# Side-chain replacements in a minibinder for endoribonuclease YbeY

Target, bacterial endoribonuclease YbeY: MGVSIVDEQDRHSFDRQYLTAAINQVLELLEVNDLLLEVTIVDDARISQLNAKCFGRERPTNVISFPQDLDHGLLGDVVISAETVARETVDQGYSIEESLLYYAIHAMLHLLKYEHVGVSQEIADEMYQKQDELFEQVLSLSL

Starting binder, 65 residues: QSNMDYSIAERVRGMLVYYYYKRGVPDSEIKAKTDAEIAAYGKKIGITDPDEWDLQEIYKFLAQQ

Backbone model:
Amino acid sequence: MGVSIVDEQDRHSFDRQYLTAAINQVLELLEVNDLLLEVTIVDDARISQLNAKCFGRERPTNVISFPQDLDHGLLGDVVISAETVARETVDQGYSIEESLLYYAIHAMLHLLKYEHVGVSQEIADEMYQKQDELFEQVLSLSL
Amino acid sequence: QSNMDYSIAERVRGMLVYYYYKRGVPDSEIKAKTDAEIAAYGKKIGITDPDEWDLQEIYKFLAQQ
Repeated sequence: MGVSIVDEQDRHSFDRQYLTAAINQVLELLEVNDLLLEVTIVDDARISQLNAKCFGRERPTNVISFPQDLDHGLLGDVVISAETVARETVDQGYSIEESLLYYAIHAMLHLLKYEHVGVSQEIADEMYQKQDELFEQVLSLSL
Repeated sequence: QSNMDYSIAERVRGMLVYYYYKRGVPDSEIKAKTDAEIAAYGKKIGITDPDEWDLQEIYKFLAQQ
């Protein structure tokens, strides 16, 4: 199983075993379950510091992803703010686990080059459709 | 908003900064190392505009350094 989850925040309690299993199911569905994915769950202060360091933008964001060396079996590093994703999904009524999963899928598709900014609308629509399909597939498996 | 909304040039730079940061390069050195690597890669491939680059290809290049 290819995901490692590190929890570096105390704003939201979540079921780490559930999230790990869910993300591993996404990796399996994408046929990249032999790769390593590192996911770090942080708060807004920590992700703002990383955003400023790497991109000069001192503000929170939902997720920052960094590709890694695919030839050495490393898919990438994903940093998710639990606070930001909870705020962004309040209208959908997602649990914290569902919010974290939704944005983890988003980051994974970017690492696999499902671009949604700076590309044609057709390519961006394909990414959002795939993200929703994977999210729904994983949620249906846990029922 | 996420770094996935940023330009390819910004994402390449941020990826290199993160690469050096994770490996313990002092903050005072990261900018110069990043600038040098971007310039060297552009010269190597004959494409000086980072917005024209493939992120997977530059990452493979970095892994061999």

The site on YbeY comprised a helical stretch bearing Asn51, Lys53, Cys54 and Phe55, the nearby Arg57, strand residues including Phe66, Pro67 and Asp77, and a region running from His110 to Val117. The binder approached it mainly with its N-terminal loop and its first and third helices.

All structures were computed, and every verdict on whether binding rose, fell or held steady came from calculation rather than measurement. Each mutant was made from, and compared with, the current lead, the best design up to that point.

## p.Arg11Tyr

Our calculations indicated that p.Arg11Tyr was neutral toward complex formation, and the starting design remained the lead. Arg11, in the binder's first helix, had formed a salt bridge with target Glu115, whereas tyrosine only grazed target Phe55 and Pro67. Binder Met15 gained packing against the target's Phe55 and Phe66, while binder Asn3 and Met4 lost some of theirs. These changes may have offset one another.

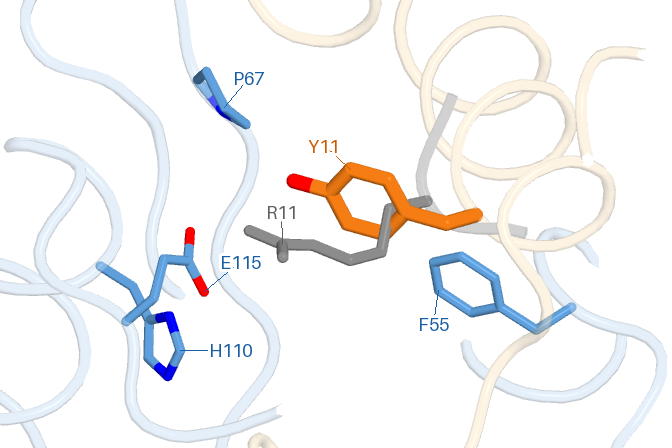
The p.Arg11Tyr replacement near target Phe55, Pro67, His110 and Glu115, with the old side chain in gray, the new one in orange and target residues in blue. Here and below, any dashes link polar atoms that lie close in one sampled model; the discussion ignores those that don't recur across predictions.

## p.Tyr21Asp

According to the prediction, the p.Tyr21Asp variant bound YbeY better than the starting design, and it became the current lead. Tyr21, in the first helix, had rested against target Lys53. Aspartate preserved that contact and added a salt bridge. A carboxylate complements the charge of lysine, although this comparison could not separate the effect of adding the charge from that of removing the ring.

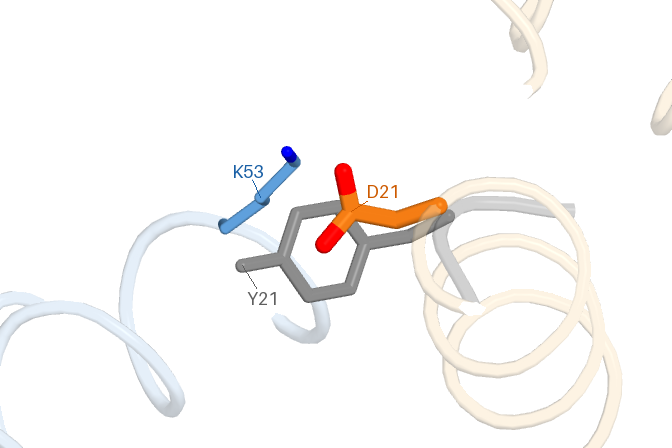
The p.Tyr21Asp replacement beside target Lys53.

## p.Ala63Tyr

After p.Ala63Tyr, the binder was expected to bind as before, so the replacement was not kept. Ala63, in the third helix, had touched target Asp69. Tyrosine also reached target Gln68, hydrogen-bonding to it and to the backbone of Pro67. However, binder Met15 and Tyr19 lost their contacts with Pro67, and binder Tyr18 parted from target Cys54. The gains at the third helix appeared to come at the expense of the first.

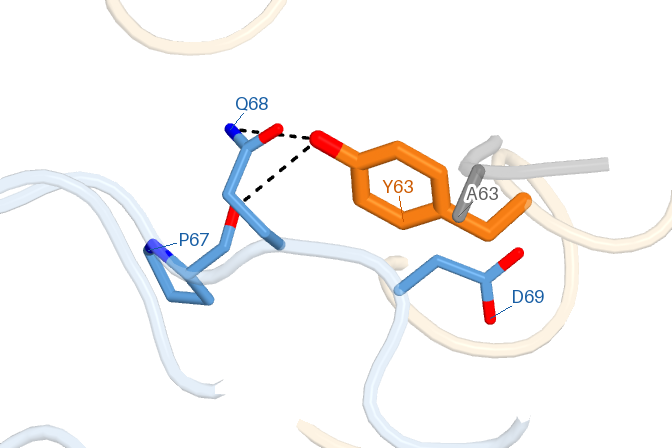
The p.Ala63Tyr replacement with target Pro67, Gln68 and Asp69.

## p.Tyr19Trp

The calculations showed p.Tyr19Trp neither favoring nor disfavoring the complex, and the lead was unchanged. Tyr19, in the first helix, had lain against target Phe66 and Gln68 and hydrogen-bonded to the backbone of Phe66 and Pro67. Tryptophan retained the packing and extended to target Asp77, but gave up the bond to Phe66, and binder Tyr18 lost touch with target Cys54. Either aromatic side chain, each able to donate a hydrogen bond, seemed to suit this surface.

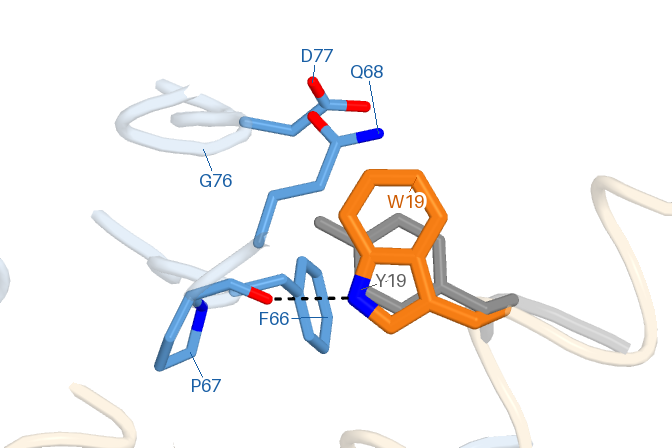
The p.Tyr19Trp replacement with target Phe66, Pro67, Gln68, Gly76 and Asp77.

## p.Tyr18Ala

The p.Tyr18Ala variant was predicted to bind far worse than the current lead and was discarded. From the first helix, Tyr18 had packed against the target's Leu50, Cys54, Phe66 and Asp77 and hydrogen-bonded to Asp77. Alanine reached only Phe66. Binder Arg11 also lost its salt bridge, and Tyr19 its bond to the target's Pro67 backbone. New contacts in the third helix, including an ion pair between binder Lys60 and target Asp71, did not compensate. Tyrosine probably served as an anchor, covering nonpolar surface with its ring while offering a hydroxyl to the carboxylate.

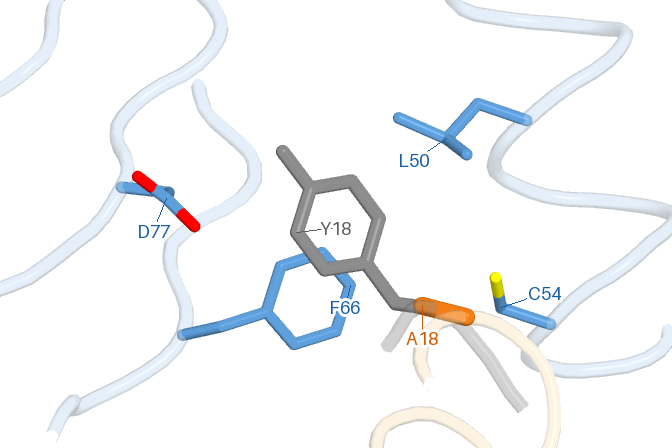
The p.Tyr18Ala replacement with target Leu50, Cys54, Phe66 and Asp77.

## p.Met4Tyr

With p.Met4Tyr, predicted binding stayed as it was, and methionine was retained. Met4, in the N-terminal loop, had leaned on target His110. Tyrosine did likewise, and also packed against and hydrogen-bonded to target Ser65. The added bond may have been worth little because both partners would otherwise bond to water.

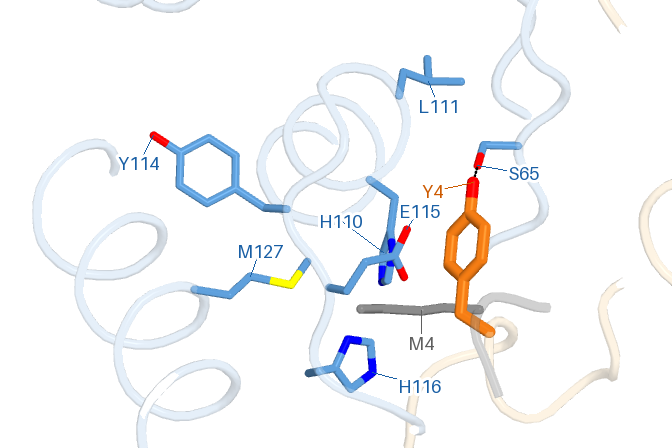
The p.Met4Tyr replacement with target Ser65, His110 and neighboring residues, including Tyr114 and His116.

## p.Glu10Leu

Our calculations indicated that p.Glu10Leu had no net effect on complex formation, and it was not adopted. Glu10, in the first helix, had paired with target Arg57, while leucine packed against target Phe55 instead. The binder shifted on the target, and its Ser2 and Met4 found new contacts. Meanwhile, binder Gln1 and Tyr6 lost hydrogen bonds and Arg11 lost its salt bridge. Nonpolar packing apparently substituted for polar interactions in a somewhat different pose.

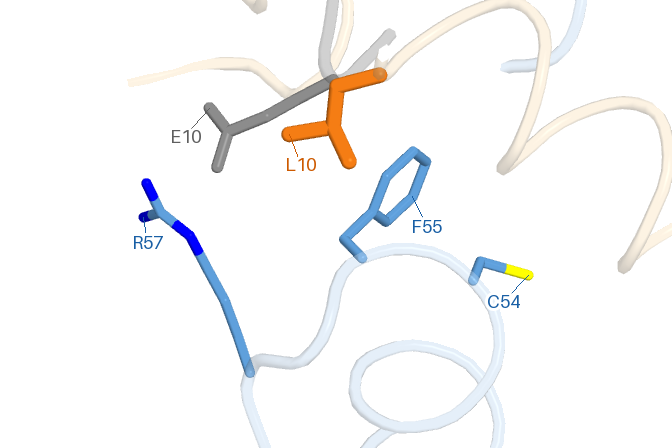
The p.Glu10Leu replacement with target Cys54, Phe55 and Arg57.

## p.Gly14Leu

According to the prediction, the p.Gly14Leu variant bound far worse than the current lead, and it was set aside. Gly14, in the first helix, had lightly brushed the target's Cys54, Phe55 and Phe66. Leucine packed against target Cys54, Phe55 and Ile64, and binder Glu10 and Arg13 also gained packing on this patch. Yet binder Tyr6 and Glu10 both lost hold of target Arg57, and Asn3 left target Phe55. Glycine probably allowed a close approach of the helix that a bulky side chain disturbed, even though its hydrophobic character matched the surface.

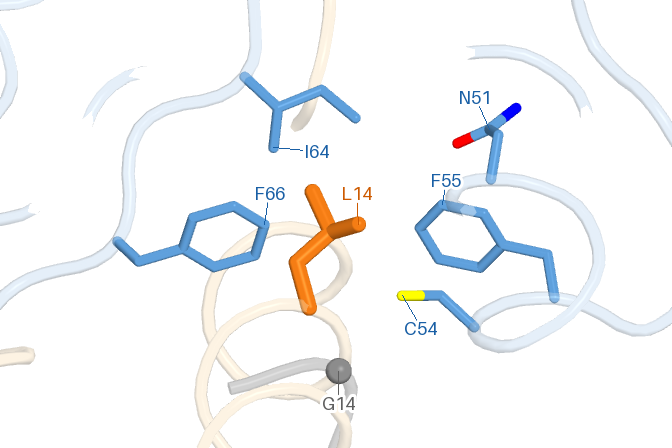
The p.Gly14Leu replacement with target Asn51, Cys54, Phe55, Ile64 and Phe66.

## p.Tyr59Glu

After p.Tyr59Glu, the binder was predicted to bind more loosely, so tyrosine stayed. Tyr59, in the third helix, had packed against target Pro67. Glutamate instead formed a salt bridge with target Lys113. Aromatic rings pack well against proline, and an ion pair competing with water was presumably a poor exchange for that contact.

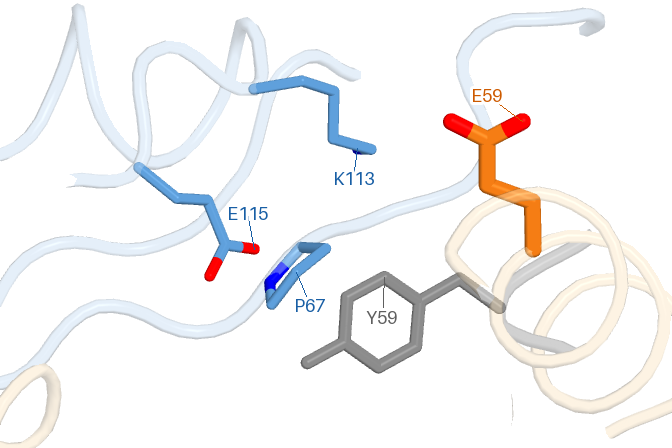
The p.Tyr59Glu replacement with target Pro67, Lys113 and Glu115.

## p.Tyr6Phe

The calculations indicated that p.Tyr6Phe disfavored complex formation, and the lead stood. Tyr6, in the N-terminal loop, had packed against target Phe55 and Arg57 and hydrogen-bonded to target Asn51. Phenylalanine kept the packing but lacked the hydroxyl for that bond. Binder Gln1 and Asn3 also lost hydrogen bonds, to target Thr61 and Ser65 respectively, suggesting that the hydroxyl helped to position the loop.

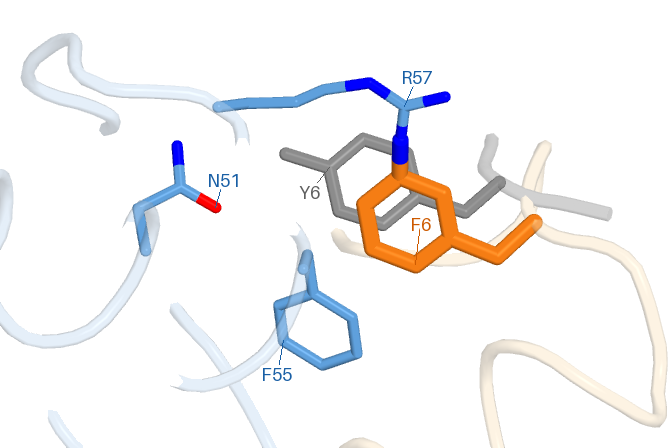
The p.Tyr6Phe replacement with target Asn51, Phe55 and Arg57.

## p.Val17Gln

The p.Val17Gln variant was predicted to bind much more weakly than the current lead and was not carried forward. Val17, in the first helix, had fitted against target Lys53 and Cys54. Glutamine replaced this packing with a hydrogen bond to the Cys54 backbone. Binder Met15 and Tyr59 picked up contacts with target Phe66 and Lys113, respectively, without making up the difference. A compact nonpolar group seemed better suited to the cysteine and the hydrocarbon stem of the lysine than a flexible amide.

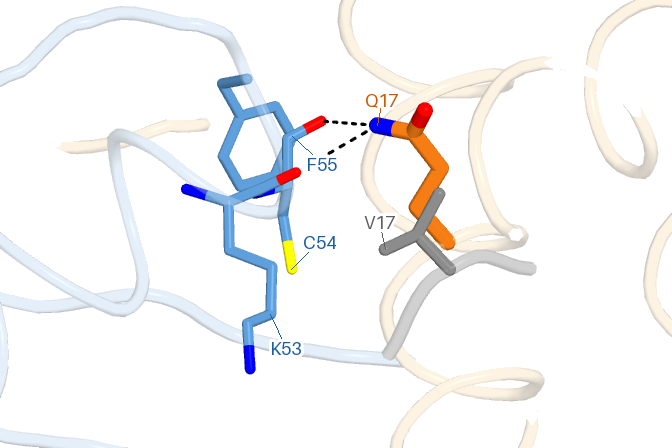
The p.Val17Gln replacement with target Lys53, Cys54 and Phe55.

## p.Asp21Gly

Following p.Asp21Gly, the binder was expected to bind about as tightly as before, and aspartate remained in the lead. Glycine gave up both the packing and the salt bridge with target Lys53 and made no lasting contact of its own. The ion pair therefore appeared dispensable, and could not by itself account for the earlier advantage of aspartate over tyrosine.

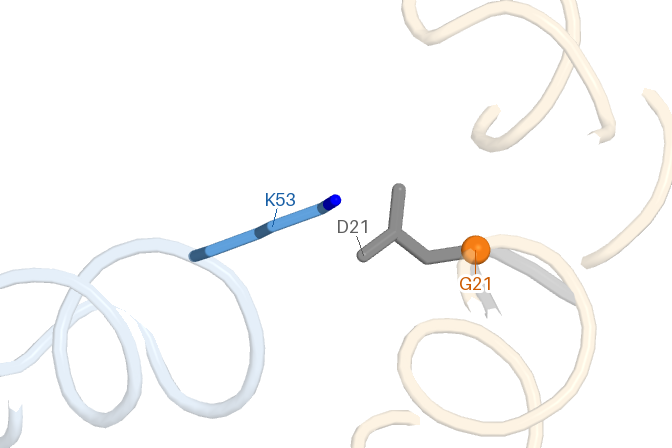
The p.Asp21Gly replacement beside target Lys53.

## p.Met4Leu

Our calculations indicated that p.Met4Leu was neutral toward complex formation, leaving the lead in place. Leucine packed against target His110, as methionine and tyrosine had. This loop position evidently accepted sizable side chains of quite different shapes.

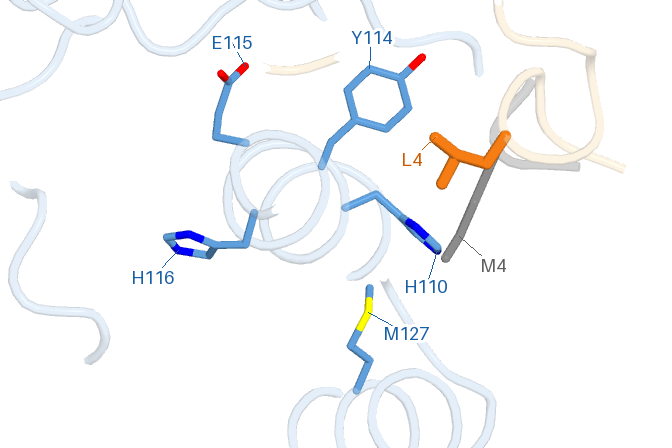
The p.Met4Leu replacement with target His110, Tyr114, Glu115, His116 and Met127.

## p.Tyr6Ala

According to the prediction, the p.Tyr6Ala variant bound worse than the current lead, and it was dropped. Alanine lost the hydrogen bond to target Asn51 and the packing on target Phe55, keeping only a glancing contact with Arg57. Binder Tyr18 also parted from target Cys54. Alanine and phenylalanine both lacked the bond to Asn51, which pointed to the hydroxyl as an important part of tyrosine's contribution.

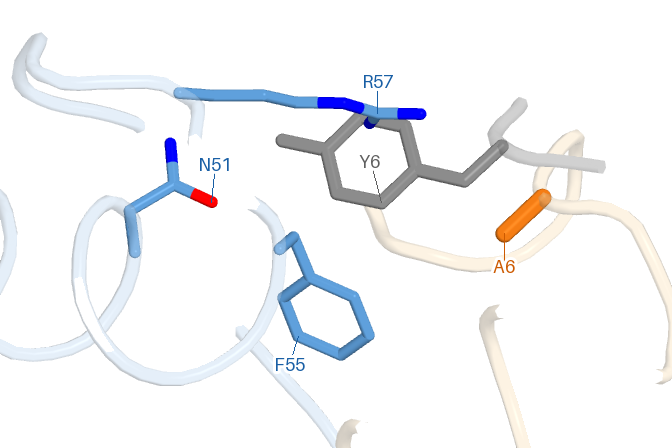
The p.Tyr6Ala replacement with target Asn51, Phe55 and Arg57.

## p.Gln64Ser

After p.Gln64Ser, the binder was predicted to bind more tightly, and this mutant, which also carried Asp21, became the current lead. Neither glutamine nor serine at this third-helix position made sustained contact with YbeY. Elsewhere, binder Asp54 gained a salt bridge with target Lys113, binder Leu55 packed against target Pro67, and binder Gln56 hydrogen-bonded to the backbone of target Leu111. Binder Tyr18 and Tyr19 lost contacts with target Cys54 and Pro67, respectively. The benefit was probably indirect, perhaps a reseating of the third helix, but the contacts did not reveal how serine caused it.

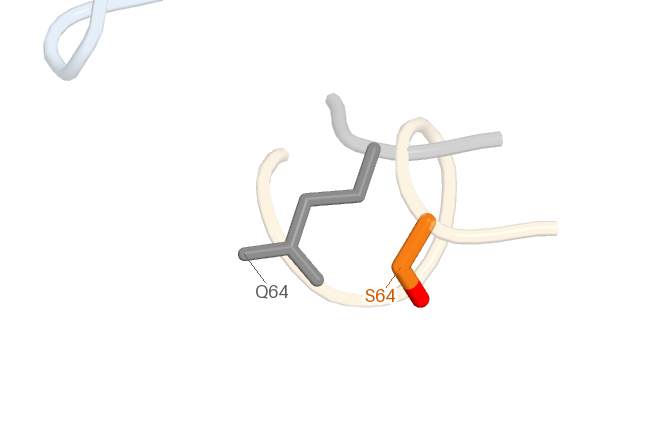
The p.Gln64Ser replacement, with no target residue close enough to be drawn.

## p.Asp21Tyr

The calculations showed p.Asp21Tyr to be neutral toward complex formation, and the lead kept its aspartate. The restored tyrosine packed against target Lys53 without a salt bridge. The opposite exchange had been favorable before Ser64 was present, and the contacts did not explain the discrepancy. Together with the glycine mutant, this suggested that any preference at binder position 21 was weak or dependent on context.

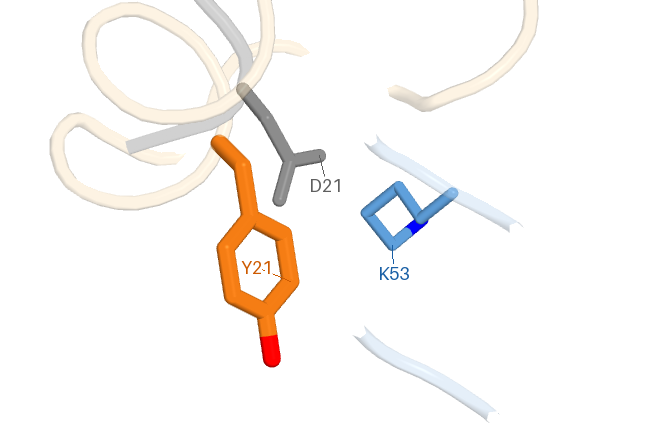
The p.Asp21Tyr replacement beside target Lys53.

## p.Gln56Asp

The p.Gln56Asp variant was predicted to bind worse than the current lead and was not retained. Gln56, in the third helix, had packed against target Leu70 and Lys113 and hydrogen-bonded to the Leu111 backbone. The shorter aspartate scarcely reached Lys113, despite its complementary charge. Binder Tyr19 regained its bond to target Pro67, but binder Arg11, Asp54 and Leu55 lost interactions with target His110, Lys113 and Pro67, respectively. Glutamine's length and hydrogen-bonding amide probably helped to seat this end of the helix.

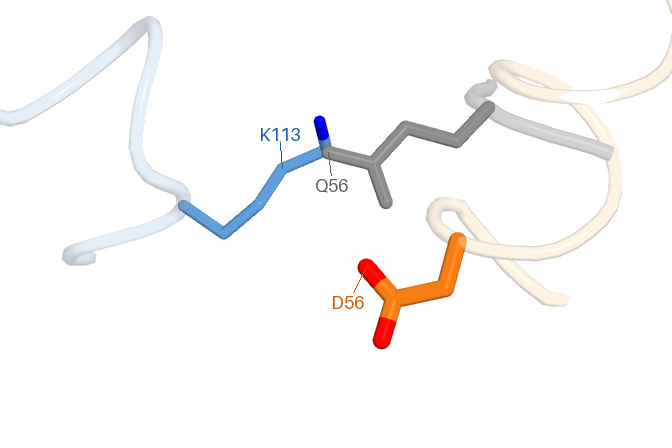
The p.Gln56Asp replacement near target Lys113, with the old binder laid onto the new pose.

## The resulting design

The best design overall carried p.Tyr21Asp/p.Gln64Ser. It was predicted to bind far better than the starting design, with an interface modelled with confidence.

Final binder: QSNMDYSIAERVRGMLVYYYDKRGVPDSEIKAKTDAEIAAYGKKIGITDPDEWDLQEIYKFLASQ

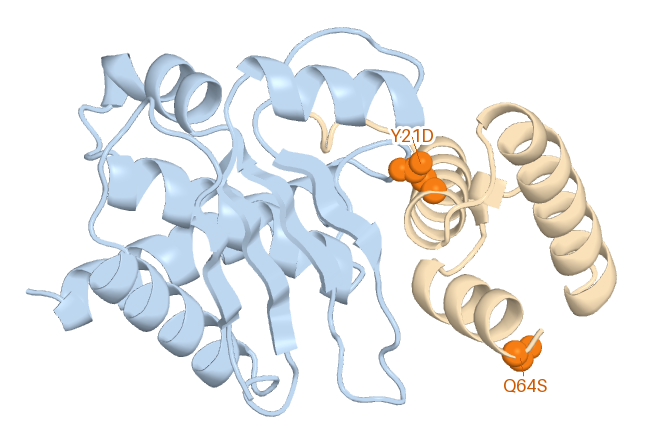
The whole final complex, with the target in pale blue, the binder in pale orange and the side chains that differ from the start as orange spheres.

## What YbeY asks of a binder

The predictions favored a first helix lying close against the target's Cys54, Phe55 and Phe66. On the binder, this called for glycine rather than leucine at position 14, a compact nonpolar valine at 17, and tyrosine at 18 to pack on target Phe66 and bond to Asp77. In the N-terminal loop, position 6 needed tyrosine, apparently for its hydrogen bond to target Asn51. In the third helix, the predictions favored an aromatic ring at 59 against target Pro67, the reach of glutamine at 56, and serine over glutamine at 64, away from the contact surface.

Binder positions 4, 10, 11, 19, 21 and 63 tolerated the alternatives tried, and the salt bridges at 10, 11 and 21 could each be given up without a clear predicted cost. The changes to avoid were bulk at position 14, truncation of the tyrosines at 6 and 18, loss of the hydroxyl at 6, and the exchange of well-fitted packing at 17, 56 or 59 for a new polar or charged group.